# Reshaping a nanobody against a fungal nucleic acid-binding protein

The starting design is a 117-residue nanobody with no settled position on its target, a nucleic acid-binding protein from Trichosporonaceae.

Target: MLGLARPTLNTAKATLGQRGYAKATLIGRLGAKPEVRQAGNGKSYVTYNLAVPKPPKRNEEGEVVRDEQGYTVRDTNWFTIFNFRPTAAQYMANLEPGTQLMVEASLETRTTPTEAGNVKDLLLREISHQVVSRKKN

Starting design: EVQLVESGGGLVQPGGSLRLSCAASGGSIASGRMGWFRQAPGKEREFVAAIGAFDGSTAYADSVKGRFTISADNSKNTAYLQMNSLKPEDTAVYYCAKTFGLGFYDWGQGTLVTVSS

A model of the two together, with the target as the first chain:
Amino acid sequence: MLGLARPTLNTAKATLGQRGYAKATLIGRLGAKPEVRQAGNGKSYVTYNLAVPKPPKRNEEGEVVRDEQGYTVRDTNWFTIFNFRPTAAQYMANLEPGTQLMVEASLETRTTPTEAGNVKDLLLREISHQVVSRKKN
Amino acid sequence: EVQLVESGGGLVQPGGSLRLSCAASGGSIASGRMGWFRQAPGKEREFVAAIGAFDGSTAYADSVKGRFTISADNSKNTAYLQMNSLKPEDTAVYYCAKTFGLGFYDWGQGTLVTVSS
């Protein structure tokens, strides 16, 4: 006879409303190969810099600004992403400069002491990434 | 890794002023902290100033408070150290650094400041 297991009533309840939410989704290209770094406590982690193009610049009339060759003028938003998973170095080793990633990151503020007082930082911690495309020739 | 290039060092008389620049490439100054350190001949590298990108908070070594000002221009991806009322004791190689307070710094190559009559 067929027995169909029902999910327990508590499974859905356990996931709701138990933590805050601060997350970003970024699509950009690696500026350099991800780097493995050592924290002061000996633990390793990975950092990388993601280049996200800004929208084309516009003048006061709302027209797209172009350079002398006719290309649109864009600045770049650079984001530093931290990956603290113990296995990050292994699965990020194949990523090369110019690889396009979609990154989900949690946003974290940190206060760290310095010789002259506390300093606050905003840190992007990788939740996951997906390779979108490789560098073009 | 972010590449940092310092400029603006030179020879200046006591009481004079200099403005150091630290241009970044391959990453942004709009995250983590930018800082300045200095090393006089025969001495250990010492902290001078830092600015946090998130809230613009600043910190200074006691020896430079009231005389030096750190700032950042995110549109130029450049940090600055304005040094006023310079003293012979300020003579050193000045290094720009970037950190997130996690046990690492990305360092520039340094720029020499000499304060002498």

Nothing here has been made or assayed, so all structures and outcomes are computed. Residues are numbered sequentially along each chain, and CDR1, CDR2 and CDR3 are the nanobody's binding loops. Each variant is built on and compared with the working design, the best one so far.

## L102E + D106E

What do two glutamates in CDR3 do?

Prediction: The variant is inferior by the score. One substitution turns a hydrophobic side chain acidic and the other lengthens an existing acid. The binder still has no reliable placement, so contacts cannot explain the decline.

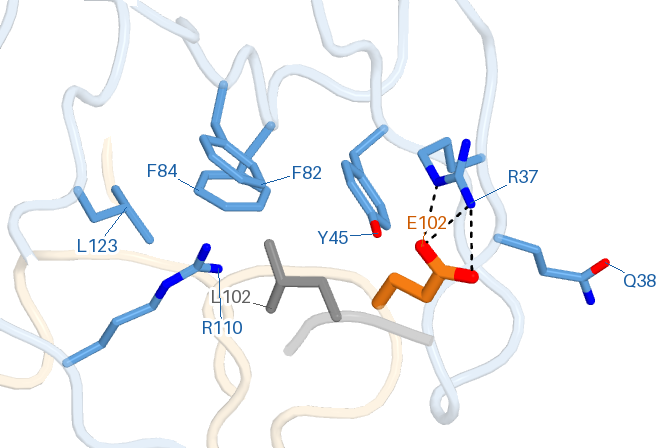
L102E near target Tyr45, Phe82 and Arg110, with the old side chain gray, the new one orange and target residues blue. These views use one predicted model apiece and draw its polar contacts as dashes; the description keeps to bonds found in a majority of the models.

## G27S + F54V + F104L + D106G

How does a CDR1 serine fare alongside smaller side chains in CDR2 and CDR3?

Prediction: The modelled interaction gets weaker. Two aromatic rings and a charge are gone, but with neither design convincingly docked, the cause is unclear.

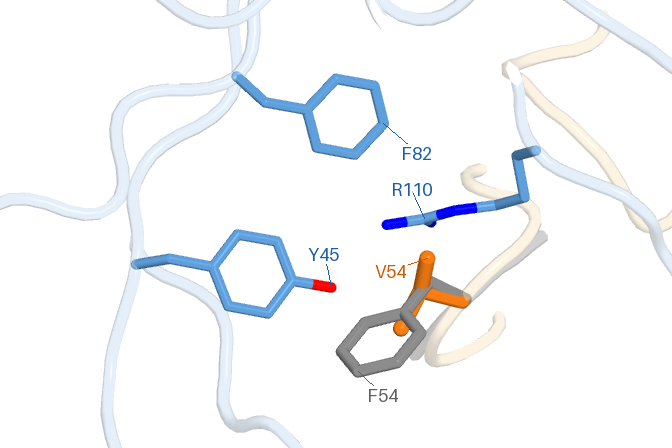
F54V near target Tyr45, Phe82 and Arg110, with the old binder laid onto the new pose.

## F100E + F104L

What if CDR3 trades its phenylalanines for glutamate and leucine?

Prediction: By the score, the result is inferior. The loop loses two broad, flat packing surfaces, and the pose remains uncertain. The starting design stays in place.

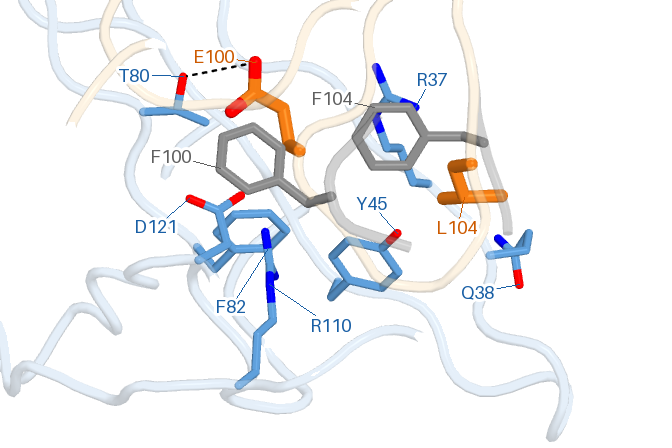
F100E + F104L near target Arg37, Tyr45, Thr80 and Phe82.

## S28G + F104Y

What happens when CDR1 loses a hydroxyl and CDR3 gains one?

Prediction: The modelled interaction becomes much stronger, and this is the new working design. A defined pose appears, with binder Tyr104 against target Arg37 and Tyr45, and binder Gly28 grazing target Trp78.

Tyrosine's ring and polar tip plausibly suit those partly polar neighbors, while glycine may let CDR1 bend into place. Their contributions cannot be separated.

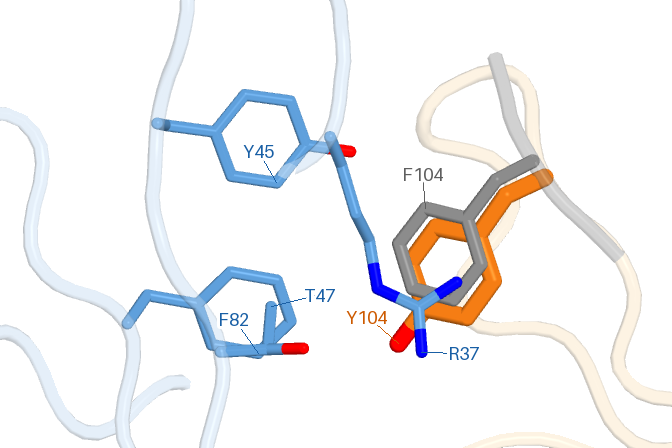
F104Y near target Arg37, Tyr45, Thr47 and Phe82.

## G32V + L102W

How does the design respond to extra bulk in CDR1 and CDR3?

Prediction: It is far inferior by the score, and the pose dissolves. In the working design, Gly32 hydrogen-bonds through its backbone to target Asp121. Binder Leu102 makes a backbone hydrogen bond to target Tyr45 and rests against Phe82 and Arg110. Either larger side chain could disrupt these close approaches.

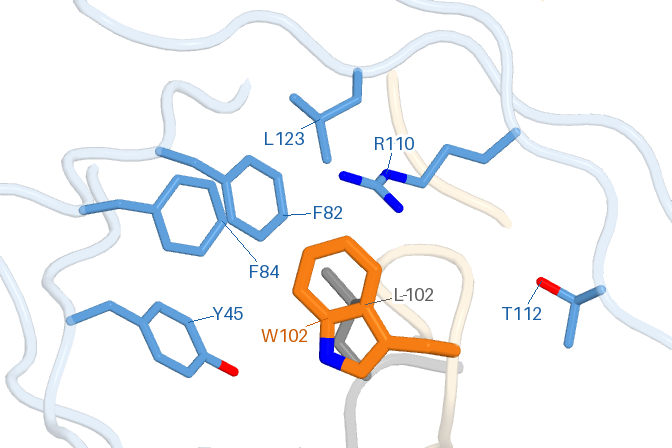
L102W near target Tyr45, Phe82 and Arg110.

## G28T + Y104F

What follows from threonine at binder position 28 and phenylalanine at 104?

Prediction: The modelled interaction weakens sharply. Without Gly28 beside target Trp78 and Tyr104 against target Arg37 and Tyr45, the docking is again unresolved. This supports the importance of the pair without showing which matters more.

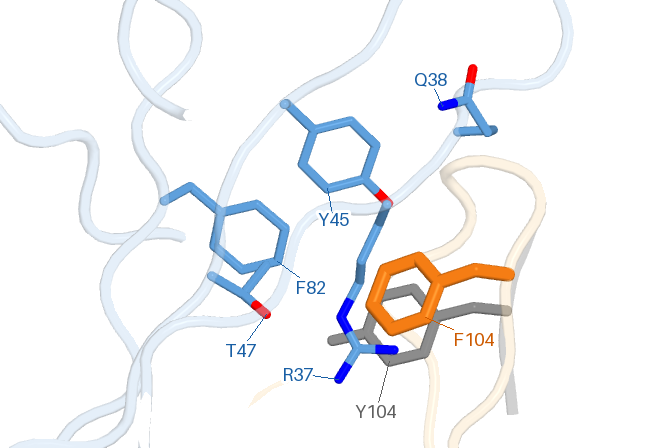
Y104F near target Arg37, Tyr45 and Phe82.

## G28P + G32I + G101M + Y104I

What comes of replacing three loop glycines and the CDR3 tyrosine?

Prediction: The variant is greatly inferior by the score and has no dependable pose. Binder Gly101 had only skimmed target Thr112, Thr114 and Val119. Glycines allow backbone shapes that other residues resist, so the loops may be distorted, although losing the Tyr104 ring could also matter.

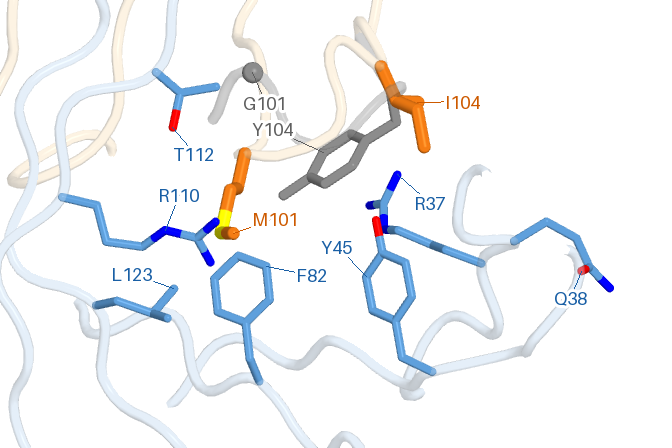
G101M + Y104I near target Arg37, Tyr45, Arg110 and Thr112, with the variant laid onto the earlier design's pose.

## G27S + F54L + F100W + Y104N

What is the effect of a CDR1 serine plus swaps at three aromatic positions?

Prediction: The modelled interaction is weaker, though the binder stays docked. Its Ser27 packs against target Asn49, and Leu54 trades target Leu122 for Thr109. Binder Trp100 keeps target Thr80 and Phe82, leaves Asp121 and reaches Arg37 and Arg110. Binder Asn104 hydrogen-bonds to target Tyr45 and the Gln38 backbone.

Meanwhile, binder Leu102 loses its hydrogen bond to Tyr45, and binder Asp106 sits near the like-charged target Glu35. These costs may outweigh the new bonds.

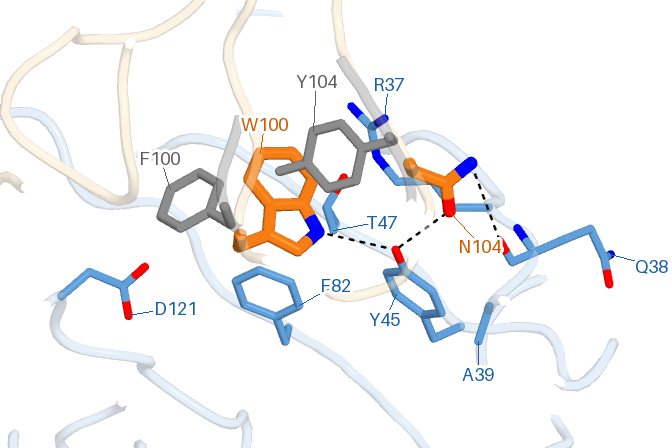
F100W + Y104N near target Arg37, Gln38, Tyr45 and Phe82.

## G28S + S31N + R33H + L102G

How do three polar substitutions in CDR1 combine with a CDR3 glycine?

Prediction: This combination is far inferior by the score, with no clear pose. In the working design, Ser31 hydrogen-bonds to target Thr80, and Arg33 to the backbone of target Ala116 and Asn118. The variant changes both, removes the Leu102 side chain and gives up Gly28, so no single cause can be assigned.

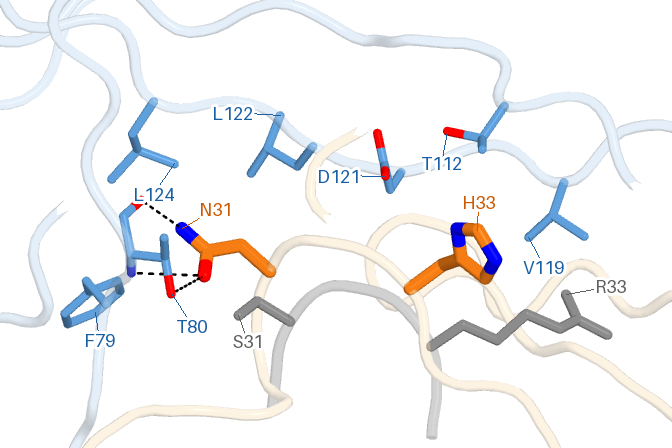
R33H + S31N near target Thr80, Val119, Asp121 and Leu122.

## F54W + G101L + L102Y + Y104K

What do three larger side chains and a lysine bring to CDR2 and CDR3?

Prediction: A much weaker modelled interaction results, and the placement becomes uncertain. Binder Phe54 had lain along target Lys120, Asp121 and Leu122, where tryptophan may fit poorly. CDR3 could also be crowded, and Lys104 would bring a positive charge toward target Arg37.

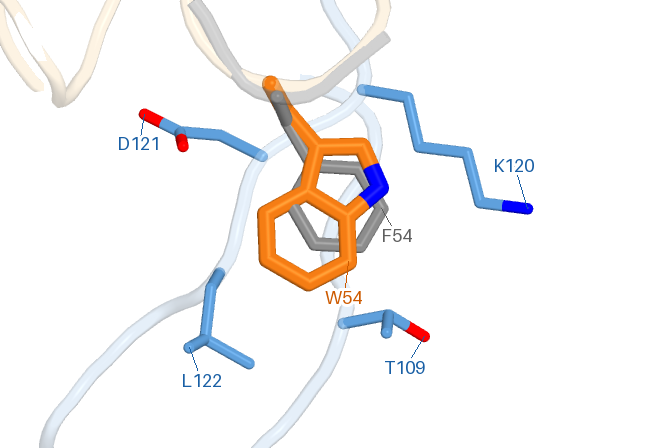
F54W near target Thr109, Lys120, Asp121 and Leu122.

## G28N + G32I + D55K + L102D

What if two CDR1 glycines are replaced while CDR2 and CDR3 change charge?

Prediction: The score marks this variant as far inferior, and no stable pose emerges. Binder Asp55 had packed against target Lys120, which a lysine might repel. Aspartate at 102 is an unlikely match for target Phe82, and the glycine substitutions may strain CDR1.

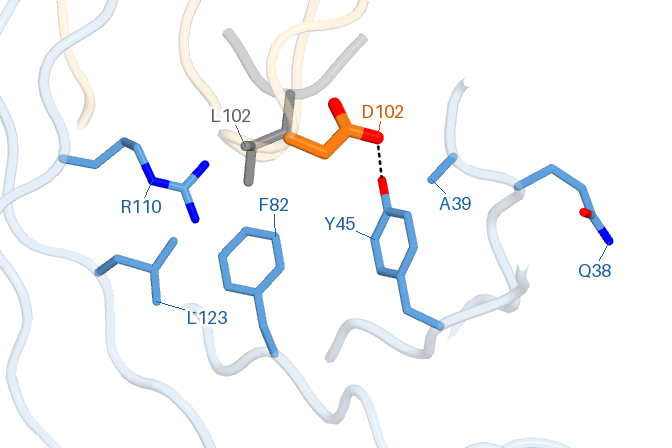
L102D near target Tyr45, Phe82 and Arg110.

## G26F + G27V + S31N + R33H

How does CDR1 fare with two hydrophobic residues, an asparagine and a histidine?

Prediction: The modelled interaction gets stronger, and all four substitutions enter the working design. Where glycines had only brushed the surface, Phe26 now packs against target Trp78 and makes a backbone hydrogen bond to Asn49, which binder Val27 also contacts.

Binder Asn31 hydrogen-bonds to the backbone of target Thr80 and Leu122. Binder His33 gives up arginine's bonds to the target loop, instead bonding to Asp121 and packing against Thr112 and Val119. S31N + R33H also appeared in a much poorer variant, so their setting evidently matters.

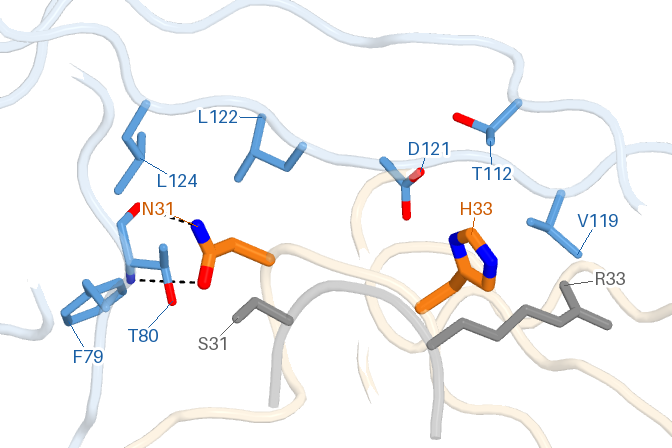
R33H + S31N near target Thr80, Thr112, Asp121 and Leu122.

## A30Y + D55A

What about adding a ring to CDR1 and removing an acid from CDR2?

Prediction: The variant is superior by the score and becomes the working design. Binder Ala30 had no consistent partner, but Tyr30 rests on target Leu122, plausibly burying hydrophobic surface. Ala55 keeps only a faint contact with target Lys120, while binder Ser57 now packs against Val119 and Lys120.

The backbone hydrogen bond with Leu122 passes from binder Asn31 to Gly32. Neither substitution is tried alone.

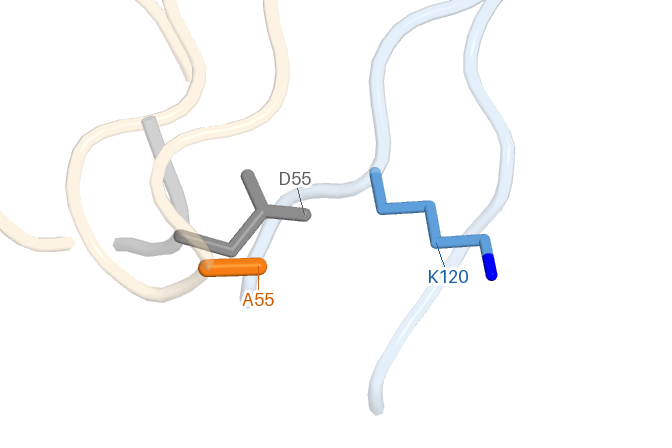
D55A near target Lys120.

## S57M + L102H

What does methionine in CDR2 do together with histidine in CDR3?

Prediction: The modelled interaction gets much weaker. Binder Met57 still touches target Val119 and Lys120, but lacks serine's hydrogen bond to the Lys120 backbone. Binder His102 exchanges packing on target Phe82 for a hydrogen bond to Arg110.

Binder Gly32 and His33 also lose their bonds to target Leu122 and Asp121, suggesting that the disturbance spreads to CDR1.

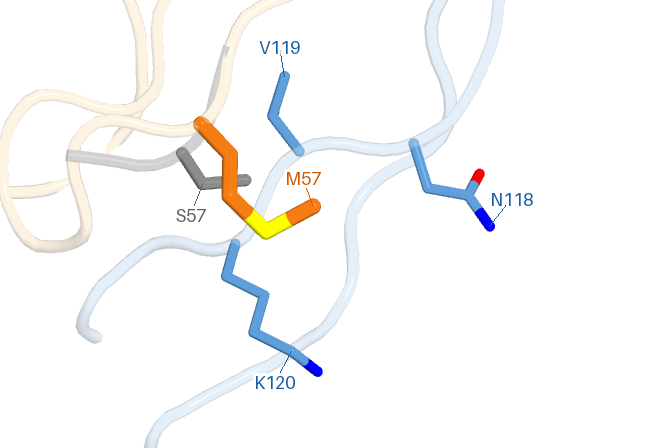
S57M near target Asn118, Val119 and Lys120.

## N31W + G32I + T58Q + F100N

How does added bulk in CDR1 and CDR2 pair with asparagine in CDR3?

Prediction: The outcome is far inferior by the score, leaving the binder without a defined position. Its Asn31 and Gly32 had bonded to the target backbone, and its Phe100 had covered target Thr80 and Phe82. Disturbing these probably matters more than changing Thr58, which only grazed target Asn118 and Val119.

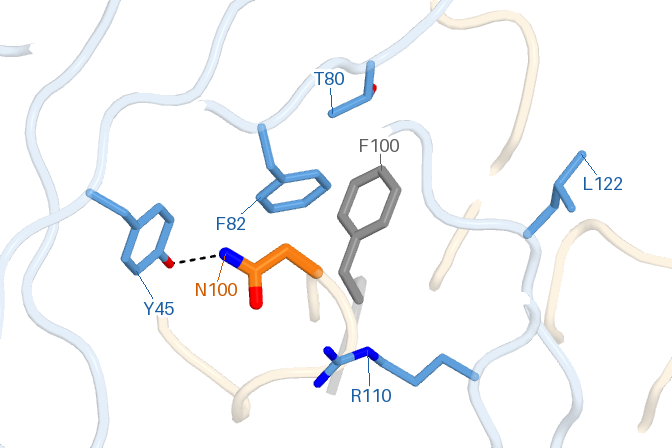
F100N near target Thr80, Phe82 and Arg110.

## G28A + A50P + F54L + Y104W

What happens with alanine in CDR1, proline and leucine in CDR2, and tryptophan in CDR3?

Prediction: The modelled interaction weakens greatly as the pose shifts. Binder Ala28 and Pro50 pack against target Trp78 and Ala116 respectively, and binder Trp104 keeps target Arg37 while trading Phe82 for a hydrogen bond to Tyr45.

However, Leu54 loses phenylalanine's contacts with target Thr109 and Leu122. Binder Tyr30 and Asn31 leave Leu122 too, and uncovering that residue may explain much of the decline.

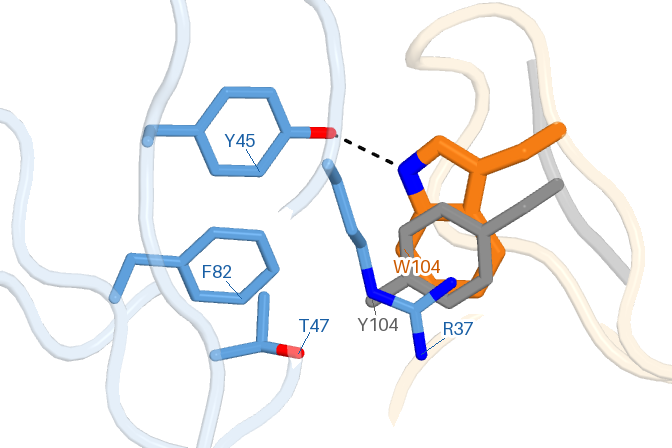
Y104W near target Arg37, Tyr45 and Phe82.

## What this target wants from a binder

The best design carries G26F + G27V + S28G + A30Y + S31N + R33H + D55A + F104Y. It is far superior to the start by the score, with a confidently predicted interface.

Final design: EVQLVESGGGLVQPGGSLRLSCAASFVGIYNGHMGWFRQAPGKEREFVAAIGAFAGSTAYADSVKGRFTISADNSKNTAYLQMNSLKPEDTAVYYCAKTFGLGYYDWGQGTLVTVSS

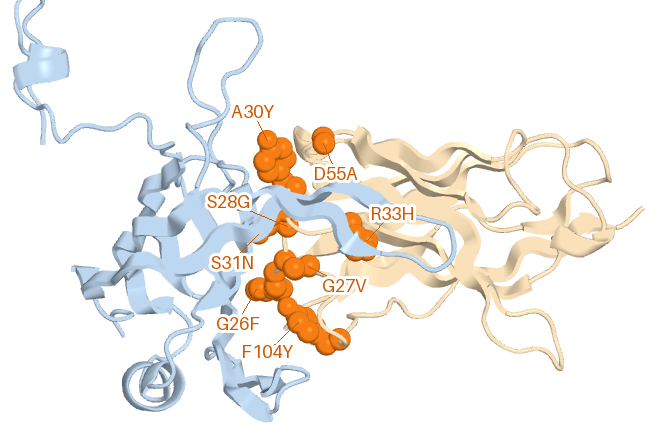
The whole final complex, with the target pale blue, the binder pale orange and side chains that differ from the start as orange spheres.

The predictions favor covering the target's strands with aromatic and hydrophobic side chains. Binder Phe26 and Val27 cover target Trp78 and Asn49, while binder Tyr30 and Phe54 share target Leu122. Binder Phe100, Leu102 and Tyr104 gather around target Phe82, with Tyr104 also against Arg37. Framework Phe47 meets the target loop from Thr114 to Ala116.

They also favor compact hydrogen-bonding residues: binder Asn31 for the target's Thr80 backbone, His33 for its Asp121 and Ser57 for its Lys120 backbone. Glycine is preferred at binder position 28, and at 32, whose backbone pairs with target Leu122.

Every variant that replaces Gly28, Gly32, Gly101, Phe54, Phe100, Leu102 or Tyr104 fares worse, although always alongside other substitutions. The predictions therefore argue against filling those glycine positions, stripping the interface of its rings, or putting charge where Leu102 meets the target's Phe82.